# Side-chain replacements in a minibinder against SH3BG protein

The target was SH3BG protein from Neognathae.

Target sequence: SLIFIYCISRSNGMLFFLFPTQIKKKQQEVVGFLEANKIDFQQMDIAGDEDNRKWMRENVPGEKKPQNGIPLPPQIFNEERYCGDFESFFSAKEENIIYSFLGLAPPPGTKVCTAVLPWGSFI

Starting binder sequence: ETIIDYLKRRGRAVLLARNPNTGALIRVIFHYLGEDDENDEKPFRVEVIAKNGTIIESLRMDEDEAEVILMSYLADGAEPIDGNDALLALLQ

Modelled complex:
Amino acid sequence: SLIFIYCISRSNGMLFFLFPTQIKKKQQEVVGFLEANKIDFQQMDIAGDEDNRKWMRENVPGEKKPQNGIPLPPQIFNEERYCGDFESFFSAKEENIIYSFLGLAPPPGTKVCTAVLPWGSFI
Amino acid sequence: ETIIDYLKRRGRAVLLARNPNTGALIRVIFHYLGEDDENDEKPFRVEVIAKNGTIIESLRMDEDEAEVILMSYLADGAEPIDGNDALLALLQ
Repeated sequence: SLIFIYCISRSNGMLFFLFPTQIKKKQQEVVGFLEANKIDFQQMDIAGDEDNRKWMRENVPGEKKPQNGIPLPPQIFNEERYCGDFESFFSAKEENIIYSFLGLAPPPGTKVCTAVLPWGSFI
Repeated sequence: ETIIDYLKRRGRAVLLARNPNTGALIRVIFHYLGEDDENDEKPFRVEVIAKNGTIIESLRMDEDEAEVILMSYLADGAEPIDGNDALLALLQ
């Protein structure tokens, strides 16, 4: 499956530079992790692309939206399945469950951490 | 009231923030220009202004872009100034 990251693309030029450091750092941390682990992904720009922005707003679950605002990037999906925002991603990394969080099979040789993990066999 | 409704009502909001690349103090000013035919597609303008008054960036944008940028700065710790401190309560 393919991971989609709804984020602010550098291709927006000046609009990209208007965004504050923290949001850019968060999305780069997600992108950098996927690149370092050779996970296939596609970035979906929400700053200059109205269709991507609308899709993201409509598909982030209500419990993860600000009550009267737009969900902040980055937002992470596996195909059309919502994985989470940056806080969820960070927690998944800290708990060593990142592949489960992304809905991906772990890489070969990955330890099975505990009996409570949802998979019962090595891949 | 949403933060974007606040901005539409006030017409303008000013934040004190730090340039992420240099650490320098900047002002980020959000303008609501109205939704008449001339402004219909991009009714907002955001300006980033250096301490000495130089306009570093100025860009027209739609409502969603302005909201994301405004929320991003507030979440990053930017300080509302010039009577805009109510924005902090709206983040809840």

Nothing was measured in a lab: all structures were predicted, and each effect was judged from the computed interface.

## N19D and Y73M

The first mutant, with N19D in the binder's strand 1 and Y73M in its helix 2, was expected to be a weaker binder than the starting design. It added a charge and removed an aromatic ring, but neither design had a reliable position on the target, so contacts could not explain the result.

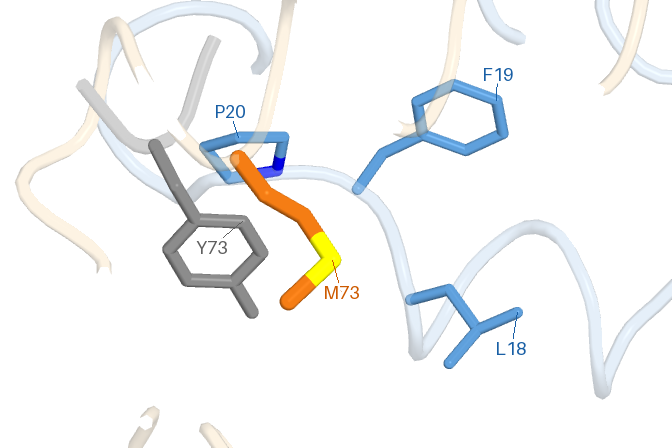
Binder Y73M near target L18, F19 and P20, with the old side chain gray, the new one orange and target residues blue. Only one of the repeated predictions is pictured each time, with dashes for its possible hydrogen bonds; the text follows the consensus of the predictions, so the two can differ.

## S72G

S72G, in helix 2, also gave a weaker predicted binder. Glycine tends to destabilize helices, which may have mattered, although the docking remained uncertain.

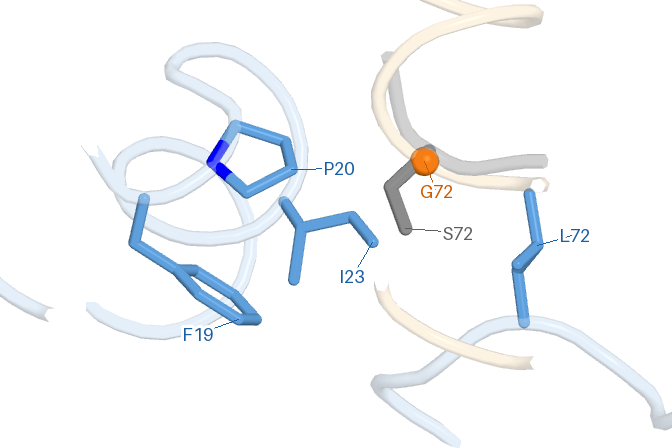
Binder S72G with target F19, P20, I23 and L72.

## L59A and M61E

Pairing L59A with M61E in strand 4 was expected to weaken binding. One hydrophobic side chain shrank and another became charged, with no trustworthy complex to show the consequences.

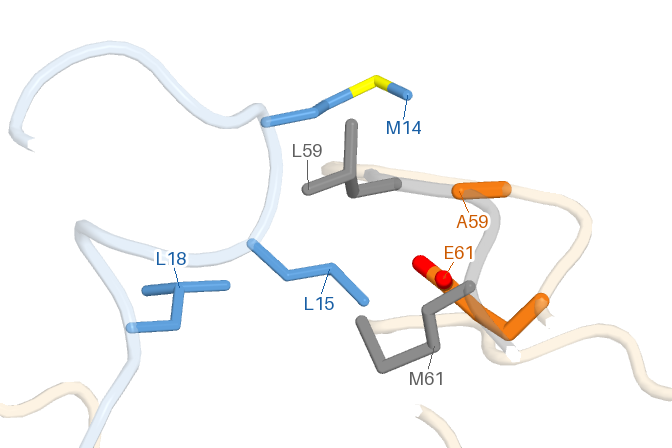
Binder L59A and M61E near target M14, L15 and L18.

## M61W, E67T, V68Y and Y73L

With M61W in strand 4 and E67T, V68Y and Y73L in helix 2, the mutant was predicted to be a weaker binder. Its placement was unresolved, and no single replacement could be blamed.

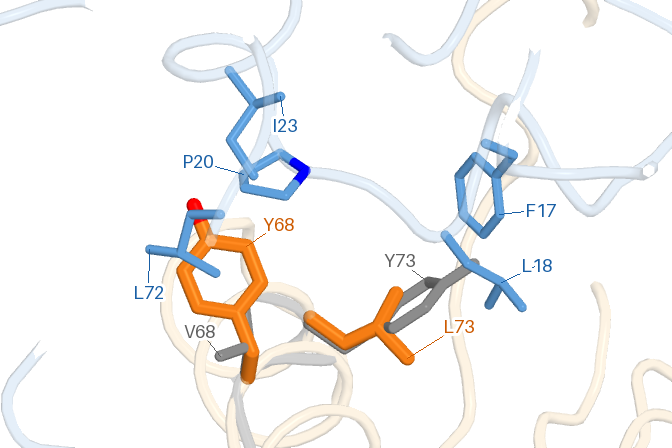
Binder V68Y and Y73L near target F17, L18, P20, I23 and L72, with the old binder overlaid on the new pose.

## Y73R

Y73R alone was expected to make a weaker binder. Trading the helix 2 aromatic ring for a flexible, positive side chain left the binding mode undefined.

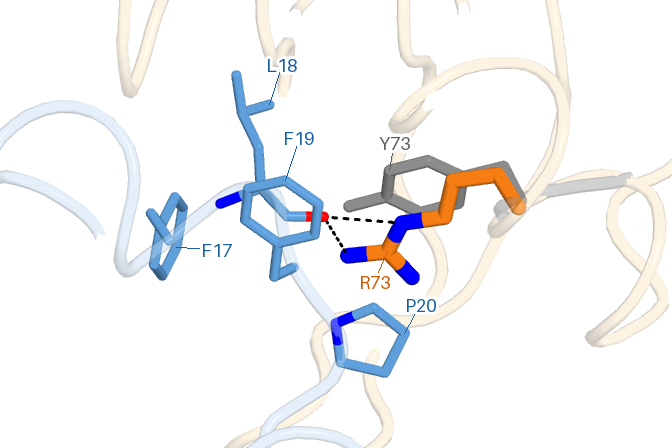
Binder Y73R near target F17, L18, F19 and P20, with the old binder superposed on the new pose.

## A75V

Predicted binding weakened with A75V in helix 2. Branched valine suits helices less well than alanine, a possible cause in the absence of dependable contacts.

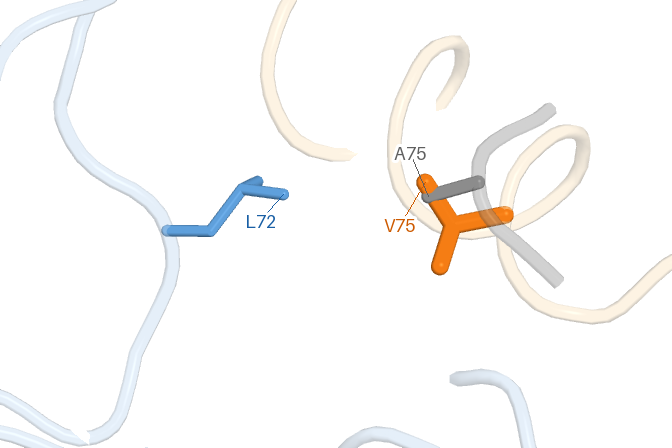
Binder A75V beside target L72.

## D62S

The loop replacement D62S left expected binding about unchanged. Removing this negative charge did not settle the docking, and the starting design remained the incumbent.

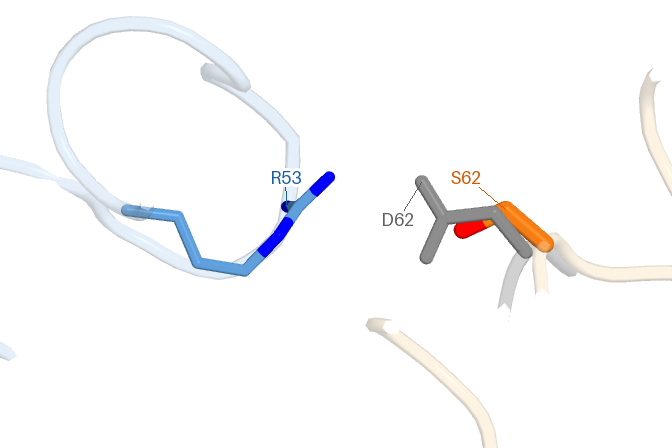
Binder D62S beside target R53.

## E65L

E65L, in helix 2, was expected to be a far stronger binder. The complex now had a well-defined arrangement, with binder L65 nestled against target L15, F19, A47 and R53. Burying glutamate in this largely nonpolar patch would probably have been costly, whereas leucine could cover it with hydrocarbon. This mutant became the incumbent.

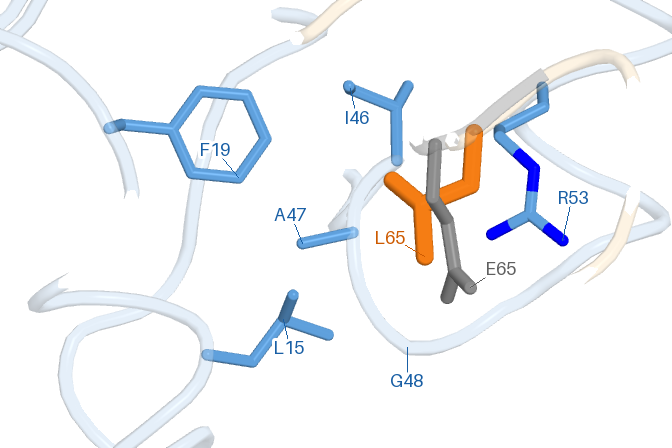
Binder E65L among target L15, F19, I46, A47, G48 and R53.

## V68F and I69L

Together, V68F and I69L in helix 2 gave a weaker predicted binder than the incumbent. Binder V68 had touched target F19, I70 and L72; phenylalanine kept these and reached I46, R53, M56 and P73. Binder residue 69 added target L18 to its F19 contact. However, binder E67 lost its hydrogen bond to the target I70 backbone, so the extra packing may have come at the expense of the helix's fit.

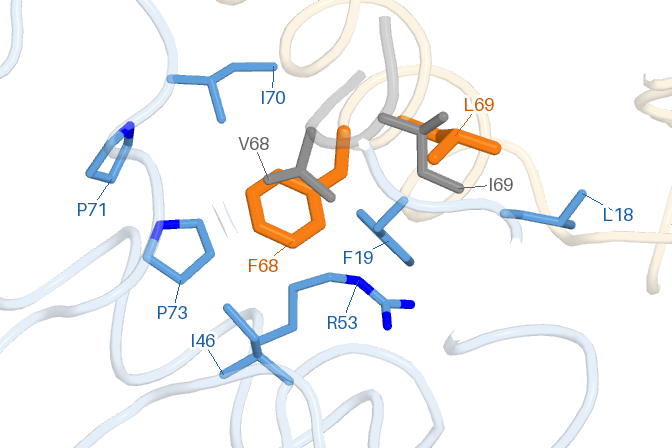
Binder V68F and I69L with target L18, F19, I46, R53, I70 and P73.

## L59Q and E67I

L59Q in strand 4 plus E67I in helix 2 was expected to bind about as well as the incumbent, which stayed. Binder Q59 lay against target M14, L15 and L18, as leucine had. Binder I67 still touched target I70 but gave up the backbone hydrogen bond, the G69 contact and a salt bridge to R57. Those links appeared dispensable in this pairing.

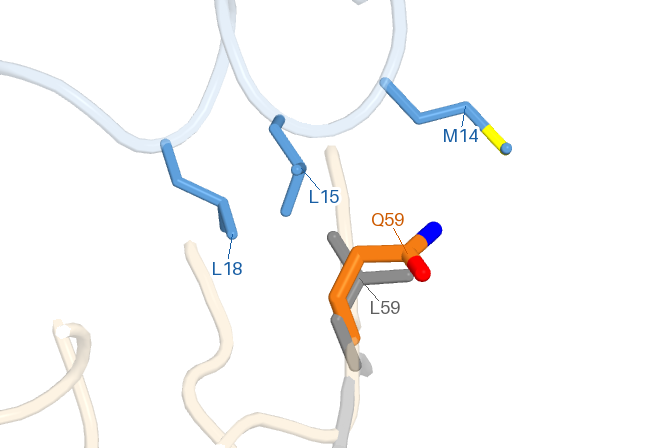
Binder L59Q with target M14, L15 and L18.

## R45L, V46I, D62S and L65R

Combining R45L and V46I in strand 3 with D62S and L65R produced a far weaker predicted binder, with no reliable docking. Binder residues 45 and 46 had made no steady target contact, while D62 had formed a salt bridge with target R53. The likeliest culprit, though not isolated, was L65R, which put a positive charge where leucine had met nonpolar residues and that same arginine.

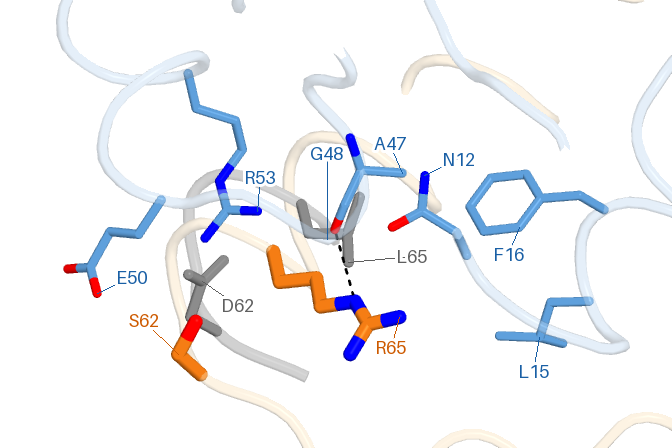
Binder L65R and D62S near target L15, F16, A47, E50 and R53.

## E57R and D76A

A stronger binder was expected from E57R in strand 4 with D76A in helix 2. Binder residue 57 shifted from target M14 and F17 to F17 and L18, while A76 kept target P20 and added Q22. Elsewhere, binder N21 gained a hydrogen bond to target K25, and binder V48 met target F17. Removing carboxylates beside nonpolar surface plausibly helped. Both replacements were carried forward.

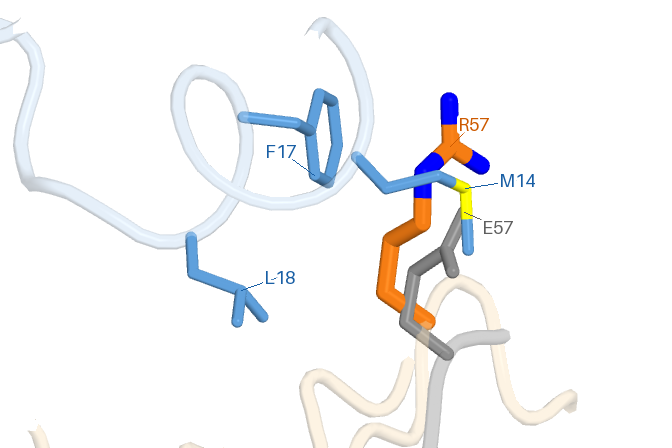
Binder E57R with target M14, F17 and L18.

## L59F, Y73F, A76G and L91S

The mutant bearing L59F, Y73F, A76G and, in helix 3, L91S was expected to be a far weaker binder. Binder F59 kept leucine's partners, but F73, lacking a hydroxyl, lost the hydrogen bond to the target L18 backbone, along with the F19 contact. Binder G76 left target P20 and only grazed Q22, and S91 lost a marginal contact with target Q67. The lost bond and a helical glycine could both have contributed.

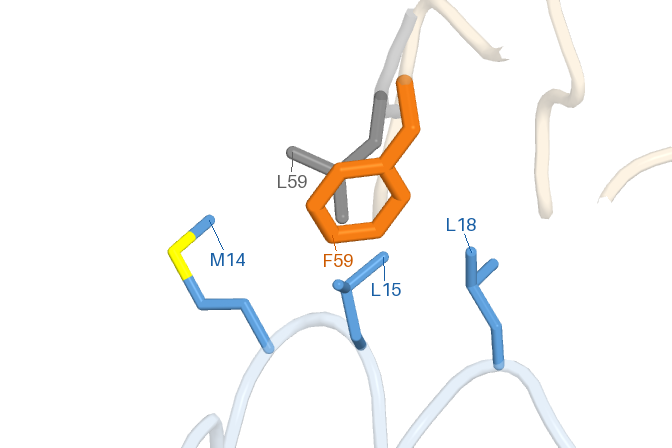
Binder L59F with target M14, L15 and L18.

## D5E, D62P, Y73R and L90Q

Expected binding held about level with D5E in helix 1, D62P, Y73R and L90Q in helix 3, so none was kept. Binder P62 lost the salt bridge to target R53 but also the nearby like charge of E50, and binder D64 switched its salt bridge from target R57 to R53. Binder R73 lost target F19 but hydrogen-bonded to the backbones of F17 and L18. These changes may have cancelled out; binder residues 5 and 90 had little or no target contact.

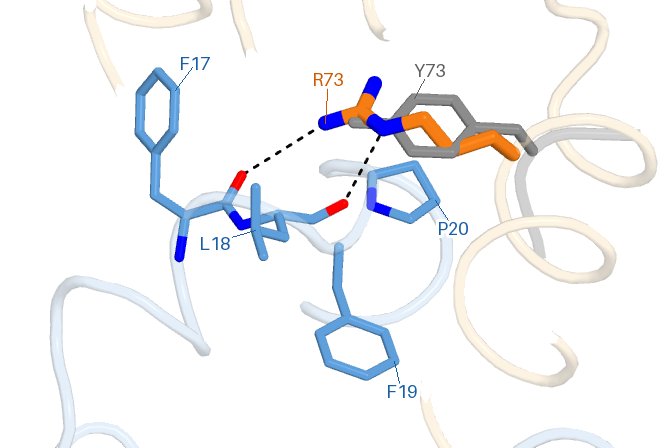
Binder Y73R with target F17, L18, F19 and P20.

## E67K, I69N, A76D and L90V

E67K, I69N, A76D and L90V together were predicted to make a far weaker binder. Charge reversal at binder 67 removed the salt bridge to target R57, and its backbone hydrogen bond moved from target I70 to N68. Binder N69 exchanged packing against target L18 for a backbone hydrogen bond, D76 kept alanine's partners, and V90 had no steady contact. Added polarity along a hydrophobic face probably hurt.

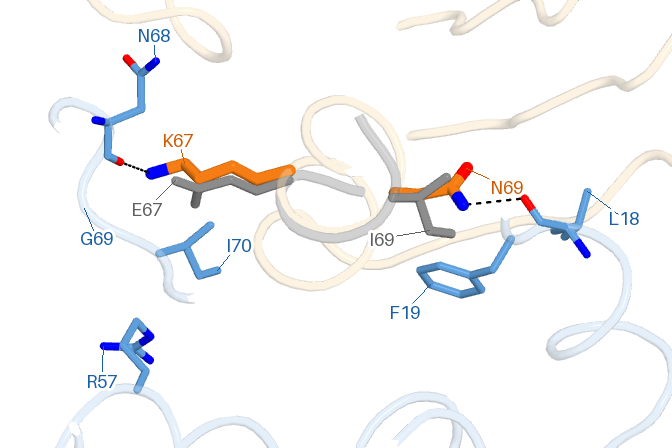
Binder E67K and I69N with target L18, F19, R57, N68 and I70.

## D62N, L65Y, Y73F and A76S

A far weaker binder was also expected from D62N, L65Y, Y73F and A76S. The pose shifted, with binder Y65 leaving target F19 and R53 for N12 and G48, perhaps because tyrosine was too large for leucine's site. Binder N62 lost the salt bridge to target R53, F73 the hydrogen bond to target L18, and S76 the contact with target Q22. Binder V48, I56 and R57 all came away from target F17.

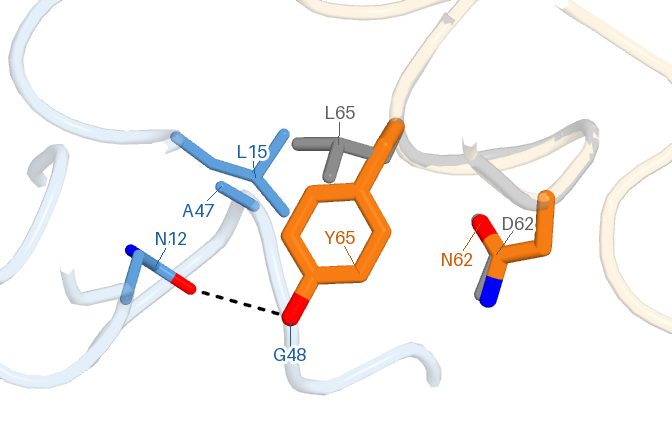
Binder L65Y and D62N near target N12, L15, A47 and G48, with the old binder overlaid on the new pose.

## I49V, R57M, V68L and Y73R

With I49V in strand 3, R57M, V68L and Y73R, the mutant was expected to be a stronger binder and became the incumbent. Binder M57 added target M14 to F17 and L18, while L68 added target I46 and L72 to F19 and I70. Binder N19, P20 and I26 also closed around target F17. Better hydrophobic coverage was a plausible cause, though no replacement was isolated. Binder R73 preserved the hydrogen bond to target L18, and V49 made no steady contact.

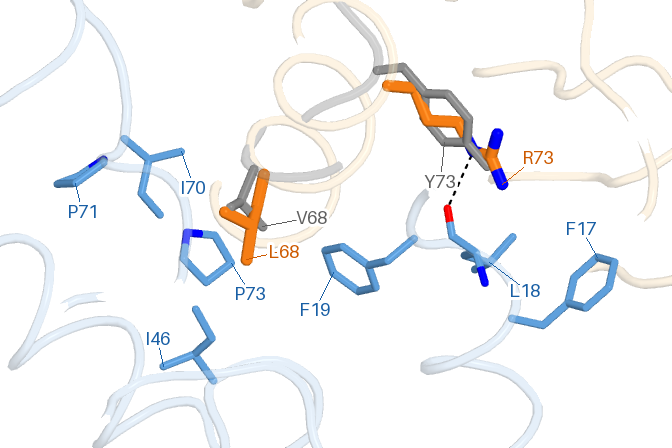
Binder V68L and Y73R with target F17, L18, F19, I46 and I70.

## P20W

P20W, in a binder loop, gave a weaker predicted binder. Proline had rested on target F17, whereas tryptophan met T21 instead, and binder N19 and I26 lost F17 too. The compact, rigid proline may have held that cluster together.

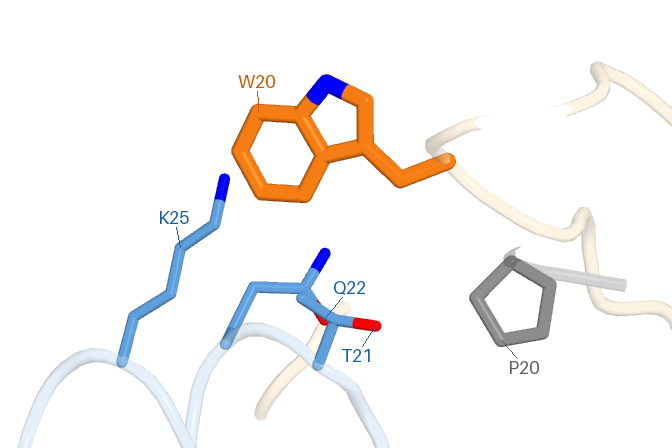
Binder P20W near target T21, Q22 and K25, with the old binder superposed on the new pose.

## L59P

L59P in strand 4 made little difference to expected binding and was not kept. Proline retained leucine's contact with target M14, while binder L65 gained target L15 and binder V46 lost target L18, possibly an even trade.

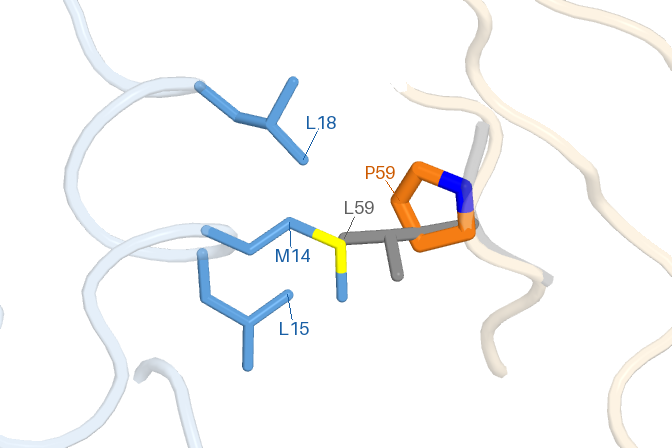
Binder L59P with target M14, L15 and L18.

## The best design and what the predictions favored

The best design carried I49V, E57M, E65L, V68L, Y73R and D76A relative to the start, and was expected to be a far stronger binder.

Final sequence: ETIIDYLKRRGRAVLLARNPNTGALIRVIFHYLGEDDENDEKPFRVEVVAKNGTIIMSLRMDEDLAELILMSRLAAGAEPIDGNDALLALLQ

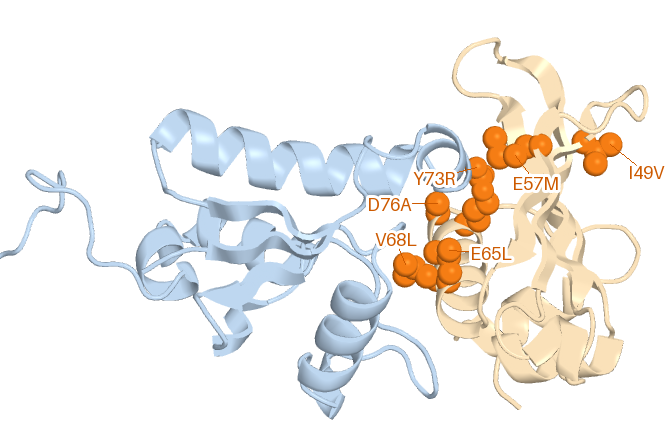
The whole final complex, with the target pale blue, the binder pale orange and side chains that differ from the start as orange spheres.

Above all, the predictions favored leucine at binder position 65, facing target F19, A47 and R53. Medium-sized aliphatic side chains at binder 68 and 69 completed the packing around target F19. A second hydrophobic patch, target M14, F17 and L18, was covered by binder M57, helped by P20, I26, V46 and V48.

Around this core, the favored design had a hydrogen-bond donor at binder 73 for the target L18 backbone and a small alanine at 76. Acidic binder residues 62, 64 and 67 paired with target R53 and R57, although 62 and 67, like 59, tolerated some replacements.

The predictions disfavored glutamate at binder 65 and tryptophan at 20. With less certainty, because the evidence came from combined replacements, they also argued against arginine or tyrosine at 65, lysine at 67, phenylalanine at 68 or 73, asparagine at 69 and glycine at 76.